The target is a bacterial ArsR-type helix-turn-helix protein, from a family of DNA-binding transcriptional regulators. The binder is a helical miniprotein of 84 residues.

Target sequence: MTTVLPITDLQACCSPVTREVMDAGAAATLSRALKALADPARLRLLSMVSAHVDGEACVCDLTEPLGLSQPTVSHHLKVLVDAGFLTRSKRGTWAYYRLVPGALDQVAGLLANP

Starting binder: PSAATKAALKEAAKVVILLMREANRKGGHEDDYMPAFDVLDEVIEELDLSDAQTLTILKTIAAQLKYTDDVDEIADIVVEAVYN

Structure prediction before any mutation:
């Protein structure tokens, strides 16, 4: 039975890709995480959120630097939230985004820790 | 892509278009677009669409909604833009 796991569960269930044969569920979860990272705009968004004051950025501050429409930027951010790399909170009409601690480290550990 | 794949994209695009149009009517706040994004993300996974194809869908819908409310017409333009 193939089950897609949240990123935060990968280290509990799974060894790095080069140590043991990875089951289908773990591979699907890691694949979704890697697909979420495999876009220049999404990588820039992660970098911008990380560098923003207090480690939290309003969608209004993320849109102009990318030169993309707000719906396009918002969709990129949703992809990152759904994959477990960002959290979203709403304050009035504005959304704020923060990095999920350790999420990137967990993915890196599965790829580079032989 | 198969005729079935193009038809599947067209039907899904019509739903996304309707939801984006409704979001624009409500004022275009980020929360208003989330239902459209939920449908789009299902279509991306079902049809294995690339990031470039996904951006094409969003850009085409946003641009065409400035000029027409004809959902079927916009959906045809989306399919053409994605696969041609």
């Amino acid at each position: 039975m193939t089950t897609v796991l949240p990123i935060t569960d990968l280290q509990a269930c799974c060894s790095p890709v080069t140590r043991e044969v990875m089951d289908a569920g773990a591979a699907a979860t890691l694949s979704r995480a890697l697909k979420a990272l495999a876009d220049p705009a999404r990588l820039r968004l992660l970098s911008m959120v990380s560098a923003h004051v207090d480690g939290e950025a309003c969608v209004c501050d993320l849109t102009e630097p990318l030169g993309l429409s707000q719906p396009t930027v918002s969709h990129h951010l949703k992809v990152l939230v759904d994959a477990g790399f960002l959290t979203r909170s709403k304050r009035g009409t504005w959304a704020y985004y923060r990095l999920v601690p350790g999420a990137l480290d967990q993915v890196a550990g599965l790829l580079a820790n032989p | 892509p198969s005729a079935a794949t193009k038809a599947a994209l067209k039907e899904a695009a019509k739903v996304v278009i309707l939801l984006m149009r409704e979001a624009n009517r409500k004022g275009g706040h980020e929360d208003d677009y989330m239902p459209a994004f939920d449908v789009l993300d299902e279509v991306i996974e079902e049809l294995d669409l690339s990031d470039a194809q996904t951006l094409t869908i969003l850009k085409t819908i946003a641009a065409q909604l400035k000029y027409t409310d004809d959902v079927d017409e916009i959906a045809d333009i989306v399919v053409e833009a994605v696969y041609n």

The site centres on the target helix spanning Q70 to D82 and the loop leading into it, flanked by D39 and R42 and by strands carrying R88 and Y97. Every structure and every effect on binding described here comes from computation, not experiment. Each variant is built on the current lead, initially the starting binder, and mutations always refer to the binder.

## Variant 1: F37Y and E45H

Both residues lie in binder helix 2, but the starting binder has no reliable placement on the target, so their contacts are unknown. The calculations indicate that the pair disfavors complex formation. The placement stays uncertain, leaving no structural explanation.

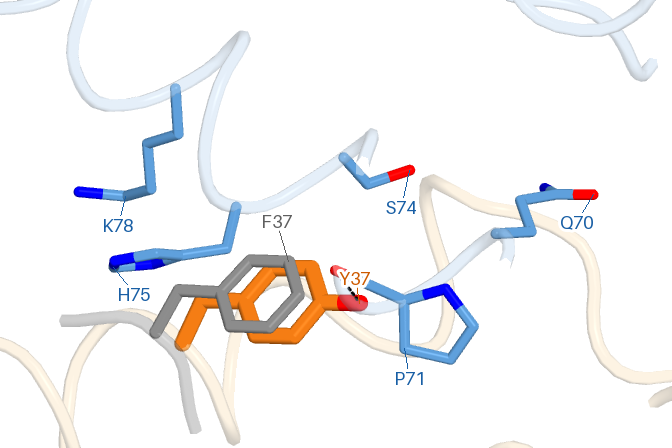
F37Y near target P71, S74, H75 and K78, with the old side chain gray, the new one orange and target residues blue. Only one of the repeated predictions is pictured each time, with dashes for its possible hydrogen bonds; some don't hold up in repeat predictions, and the text doesn't count them.

## Variant 2: F37I and D41Q

Here helix 2 trades an aromatic ring for a branched aliphatic group, and an acid for an amide. Versus the current lead, this variant is probably the weaker binder. Neither docks convincingly, and the two effects cannot be separated.

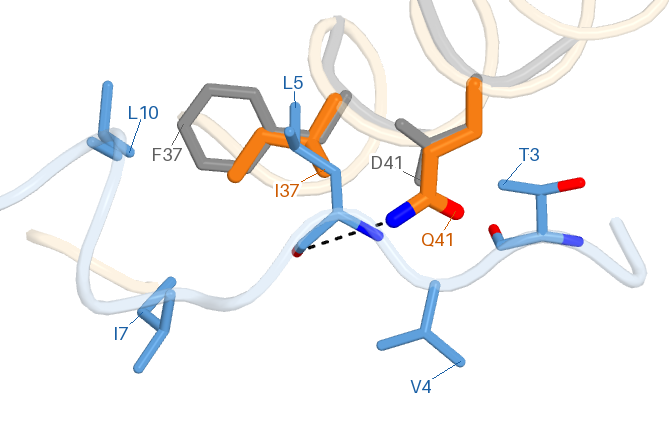
D41Q and F37I near target T3, V4, L5, I7 and L10, with the old binder laid onto the new pose.

## Variant 3: D41E and D48P

D41E lengthens a helix 2 acid, while D48P puts a rigid proline in the following loop. Together they are predicted to make a poorer binder, again with no trustworthy contacts to interpret.

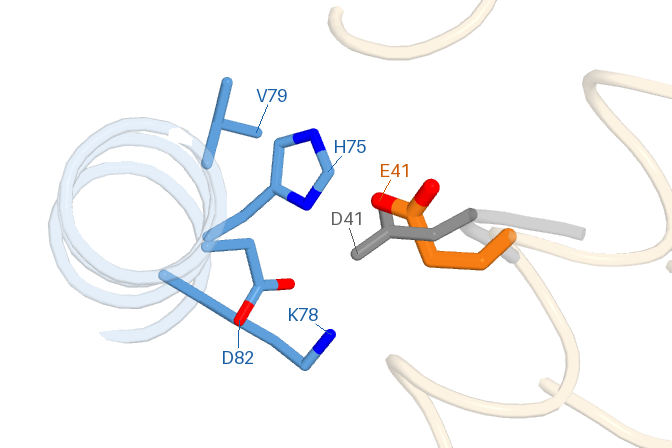
D41E near target H75, K78, V79 and D82.

## Variant 4: M34R

A hydrophobic methionine in helix 2 becomes a positively charged arginine. The variant is expected to engage the target less strongly than the current lead. Its position on the target is unresolved, and so is the cause.

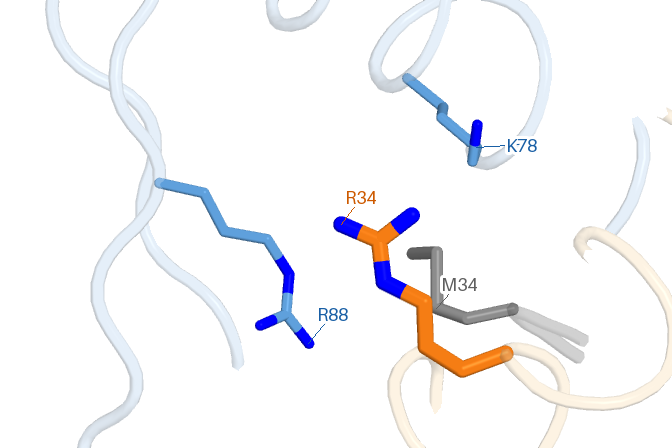
M34R near target K78 and R88.

## Variant 5: K59E

This mutation reverses a charge in helix 3, where the lysine has no assignable partner. The calculations indicate that it strongly favors complex formation, and the variant becomes the current lead.

The binder now has a defined pose. Its E59 packs against target L68 and T72 and hydrogen-bonds to the S69 backbone and the S69 and T72 side chains. These residues sit at the start of a target helix, where exposed amides and the helix dipole generally welcome a carboxylate. That probably explains the preference over lysine.

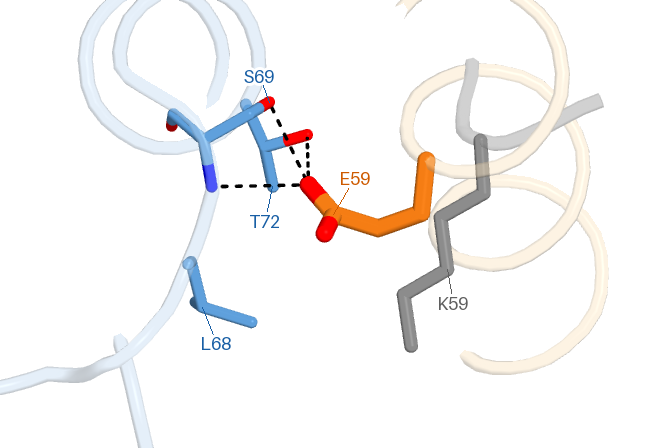
K59E near target L68, S69 and T72.

## Variant 6: Y33T

Binder Y33, in helix 2, rests against target P71. With threonine there, the variant is probably a weaker binder than the current lead. The new residue makes no lasting contact, and binder E59 loses its packing against target L68. Aromatic rings stack well on proline, and threonine is likely too short to substitute.

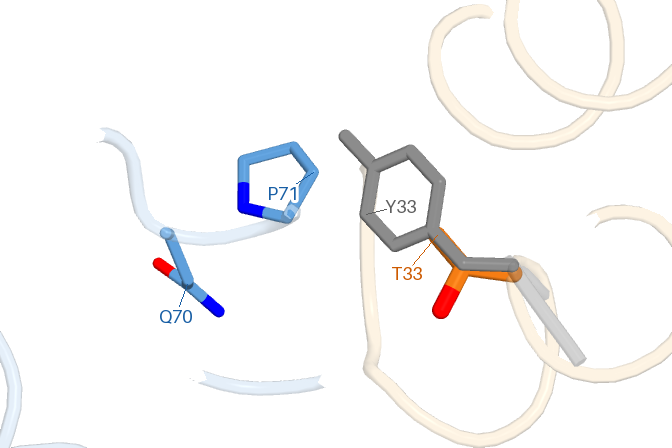
Y33T near target Q70 and P71.

## Variant 7: M20Y and D51S

Binder M20, in helix 1, touches target P71. Binder D51, in helix 3, forms a salt bridge with target R42 but also sits near the target's acidic D39. The two mutations are predicted to make a better binder, and both are carried forward.

Y20 still meets target P71, while S51 packs against target D39 and hydrogen-bonds to D39, R42 and the A38 backbone. Binder H29, E30 and L58 lose packing against target T93, Y97 and T72, respectively. Replacing charge repulsion with hydrogen bonds plausibly outweighs those losses, although the tyrosine could also be responsible.

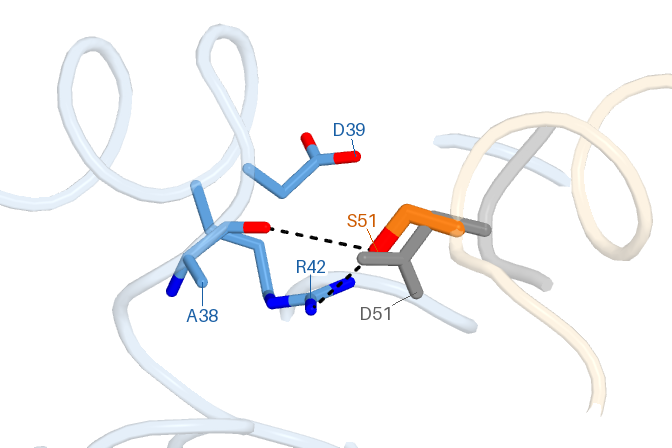
D51S near target A38, D39 and R42.

## Variant 8: L55T

Binder L55, in helix 3, only grazes target L68 and T72. The threonine variant is expected to engage the target more strongly, and it becomes the current lead. T55 hydrogen-bonds to target H76, while binder L58 and E59 gain packing against target T72 and L68, respectively. A smaller, polar side chain seems to let the helix seat more snugly.

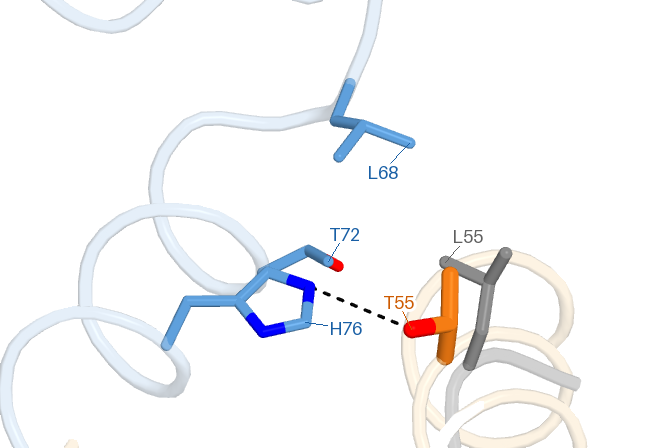
L55T near target L68, T72 and H76.

## Variant 9: E59I

Isoleucine replaces the glutamate that contacts target L68, S69 and T72. The calculations indicate that this disfavors complex formation. I59 finds no stable partner, and binder T55 and L58 let go of target H76 and T72. The glutamate's hydrogen bonds apparently help position its neighbours.

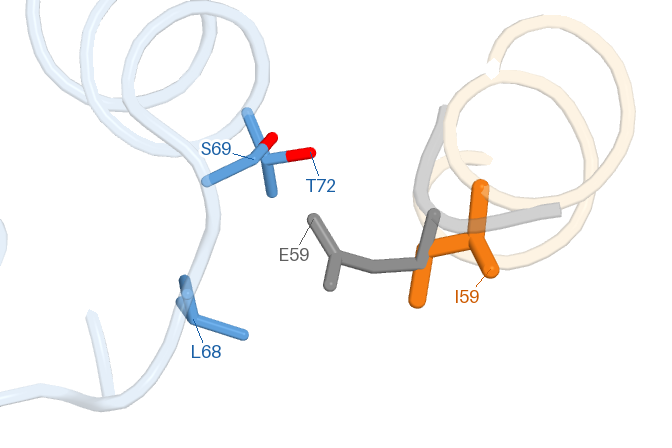
E59I near target L68, S69 and T72.

## Variant 10: E30D

Binder E30, in helix 2, hydrogen-bonds to target S74 and Y97, packs against S74 and forms a salt bridge with R88. The aspartate variant probably binds about as well as the current lead, which is retained. D30 keeps the polar interactions and packs against target A95 instead, so the shorter reach appears sufficient.

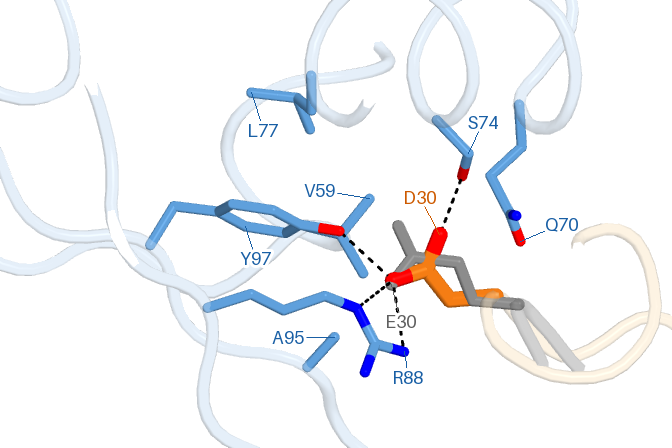
E30D near target S74, R88, A95 and Y97.

## Variant 11: E30T

Threonine at the same position removes the charge that pairs with target R88. The prediction is a roughly equivalent binder, and the lead is unchanged. T30 hydrogen-bonds to target S74 and touches A95, without the links to R88 and Y97. Those links may add little, or the new packing may compensate.

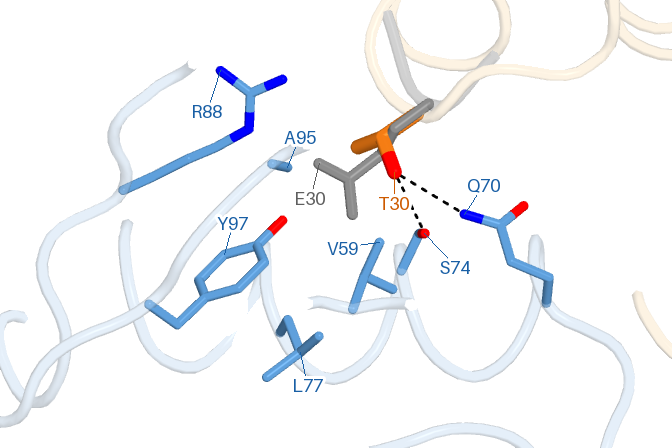
E30T near target S74, R88, A95 and Y97.

## Variant 12: G28S

Binder G28 lies in a loop that just brushes target Q70. The serine variant is expected to engage the target about as strongly as the current lead and is not adopted. Its contact is equally marginal, which likely explains the indifference.

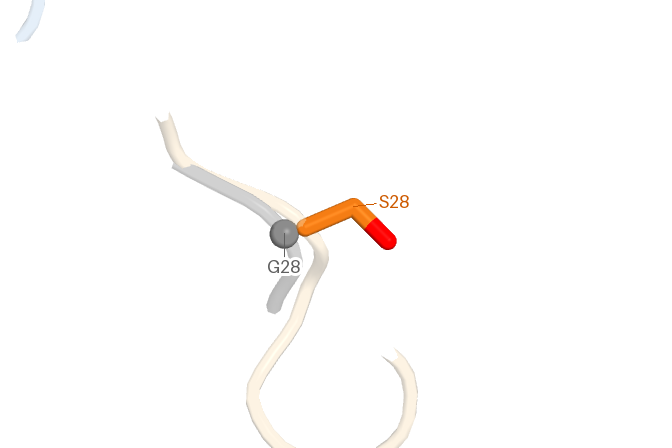
G28S, with no target residue close enough to be drawn.

## Variant 13: E59Y

An aromatic side chain replaces the carboxylate bonded to target S69 and T72. The calculations indicate that this disfavors complex formation. Y59 holds no steady contact, and binder T55 and L58 again disengage from target H76 and T72. A hydroxyl on a bulky ring seems unable to mimic the acid.

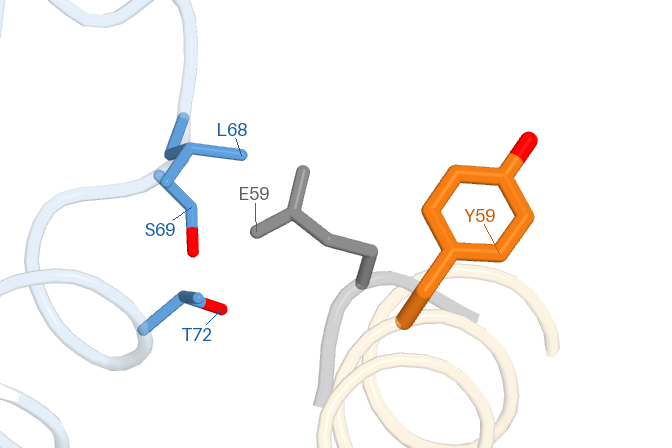
E59Y near target L68, S69 and T72.

## Variant 14: D41K

Binder D41 hydrogen-bonds to target H75 and pairs with K78, but lies near the like-charged D82. The lysine variant is probably about as good a binder as the current lead, which stays. K41 has no persistent contact, suggesting that the aspartate's attractions and repulsion roughly cancel.

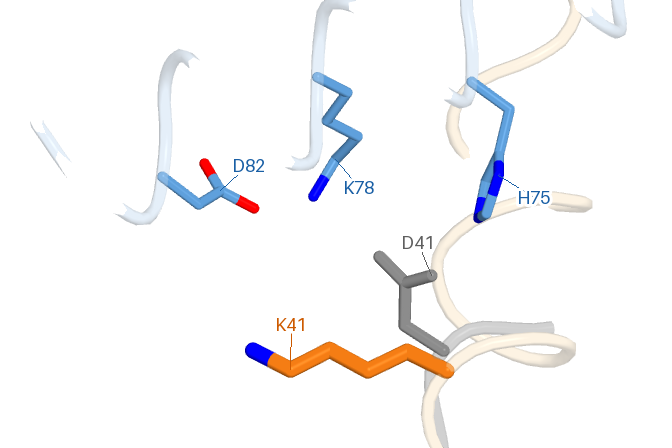
D41K near target H75, K78 and D82.

## Variant 15: F37S and S51N

Binder F37 lies across target P71, S74, H75 and K78, while binder S51 bonds to target D39 and R42. Changing both is predicted to make a far poorer binder.

S37 hydrogen-bonds to target H75 and touches K78, but no longer covers P71 or S74. N51 still contacts target D39 and R42 and bonds to the K35 and A38 backbone. Elsewhere, binder E30 gains packing against target V59, and binder D41 loses its bond to target H75. Losing the ring's broad packing is the likeliest cause, but neither mutation is tested alone.

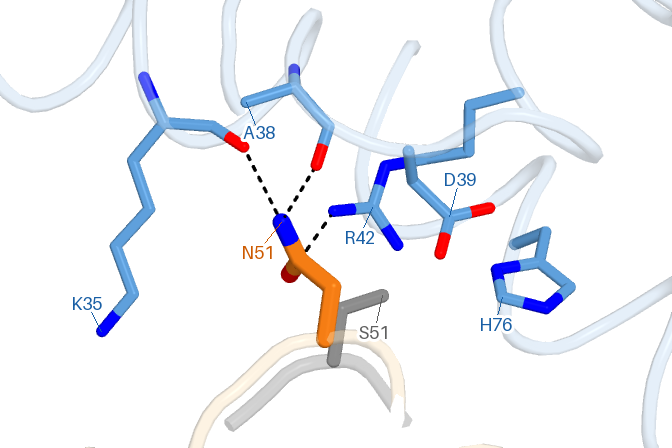
S51N near target K35, A38, D39 and R42.

## Variant 16: L58F

Binder L58, in helix 3, nestles against target T72 and H75. The phenylalanine variant is expected to engage the target less strongly than the current lead. F58 touches the same residues, so the contacts do not explain the loss, though the ring may fit less comfortably.

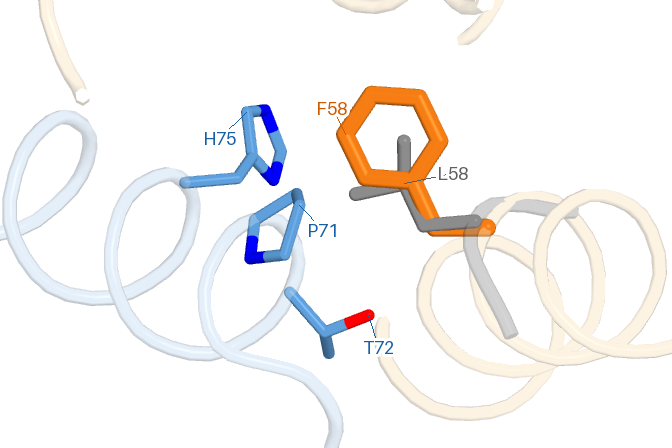
L58F near target P71, T72 and H75.

## Variant 17: S51R and E59Y

These mutations alter helix 3 where it bonds to target D39 and R42 and to target S69 and T72. The calculations indicate that they strongly disfavor complex formation, and the binder no longer docks reliably. Since E59Y alone costs less, arginine probably adds to the damage, perhaps through its bulk or repulsion from target R42.

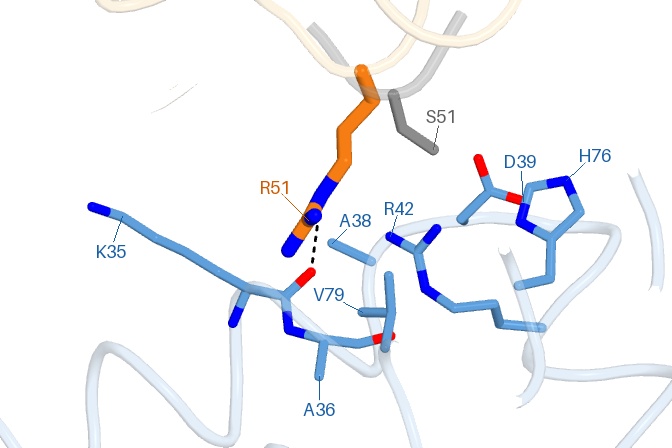
S51R near target K35, D39, R42 and H76.

## Variant 18: L40K

Binder L40, in helix 2, leans on target H75. Versus the current lead, the lysine variant is probably a much weaker binder. K40 keeps that packing and even adds a hydrogen bond to H75, so the contacts alone do not account for the result. Partly burying a charge may cost more than the bond returns.

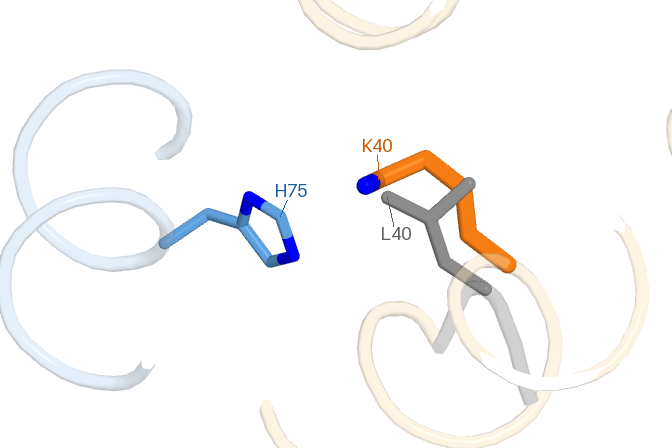
L40K near target H75.

## Variant 19: E59R

Arginine reverses the charge facing target L68, S69 and T72. Relative to the current lead, this is predicted to make a poorer binder. R59 settles on no partner, and binder T55 and L58 lose target H76 and T72. Isoleucine and tyrosine behave similarly, which points to the missing carboxylate as the shared problem.

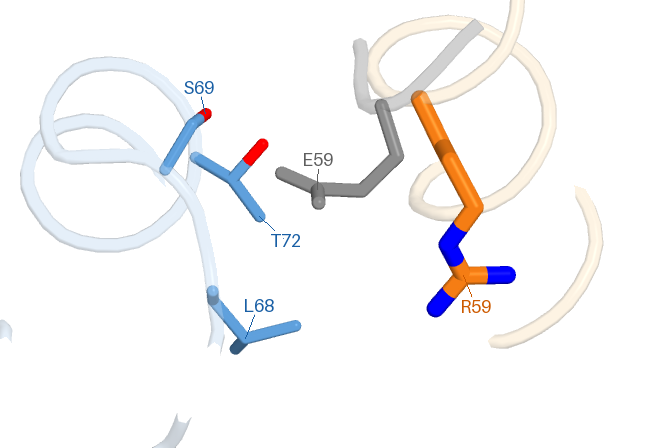
E59R near target L68, S69 and T72.

## What the target wants

The best design overall is variant 8, carrying M20Y, D51S, L55T and K59E. It has a confidently modelled interface and is predicted to bind far better than the start.

Final binder: PSAATKAALKEAAKVVILLYREANRKGGHEDDYMPAFDVLDEVIEELDLSSAQTTTILETIAAQLKYTDDVDEIADIVVEAVYN

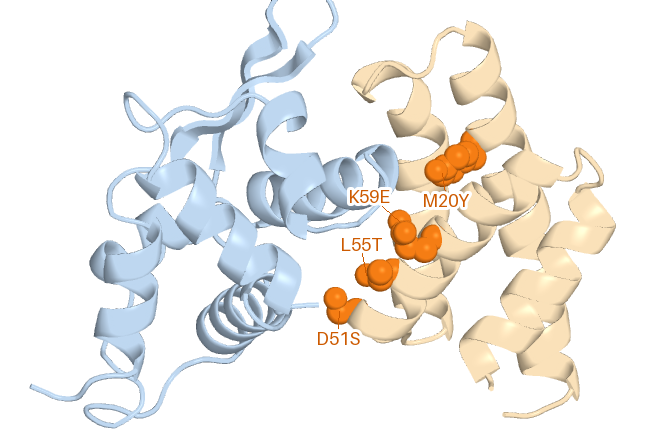
The final complex, with the target pale blue, the binder pale orange and side chains that differ from the start as orange spheres.

On binder helix 3, the predictions favor glutamate at 59, bonded to target S69 and T72, over lysine, arginine, isoleucine or tyrosine. They also favor a small polar threonine at 55, facing target H76, and leucine over phenylalanine at 58. Serine at 51 appears to suit the mixed charges of target D39 and R42, though its gain is shared with tyrosine at 20.

On helix 2, they favor hydrophobic cover for target P71 and H75: tyrosine at 33, leucine at 40 and, on evidence from paired mutations only, phenylalanine at 37. Binder positions 28, 30 and 41 tolerate the single changes tried, even when a salt bridge is lost. The changes to avoid, by these predictions, are removing the acid at 59, shrinking the aromatics, and placing a positive charge at 40 or probably at 51.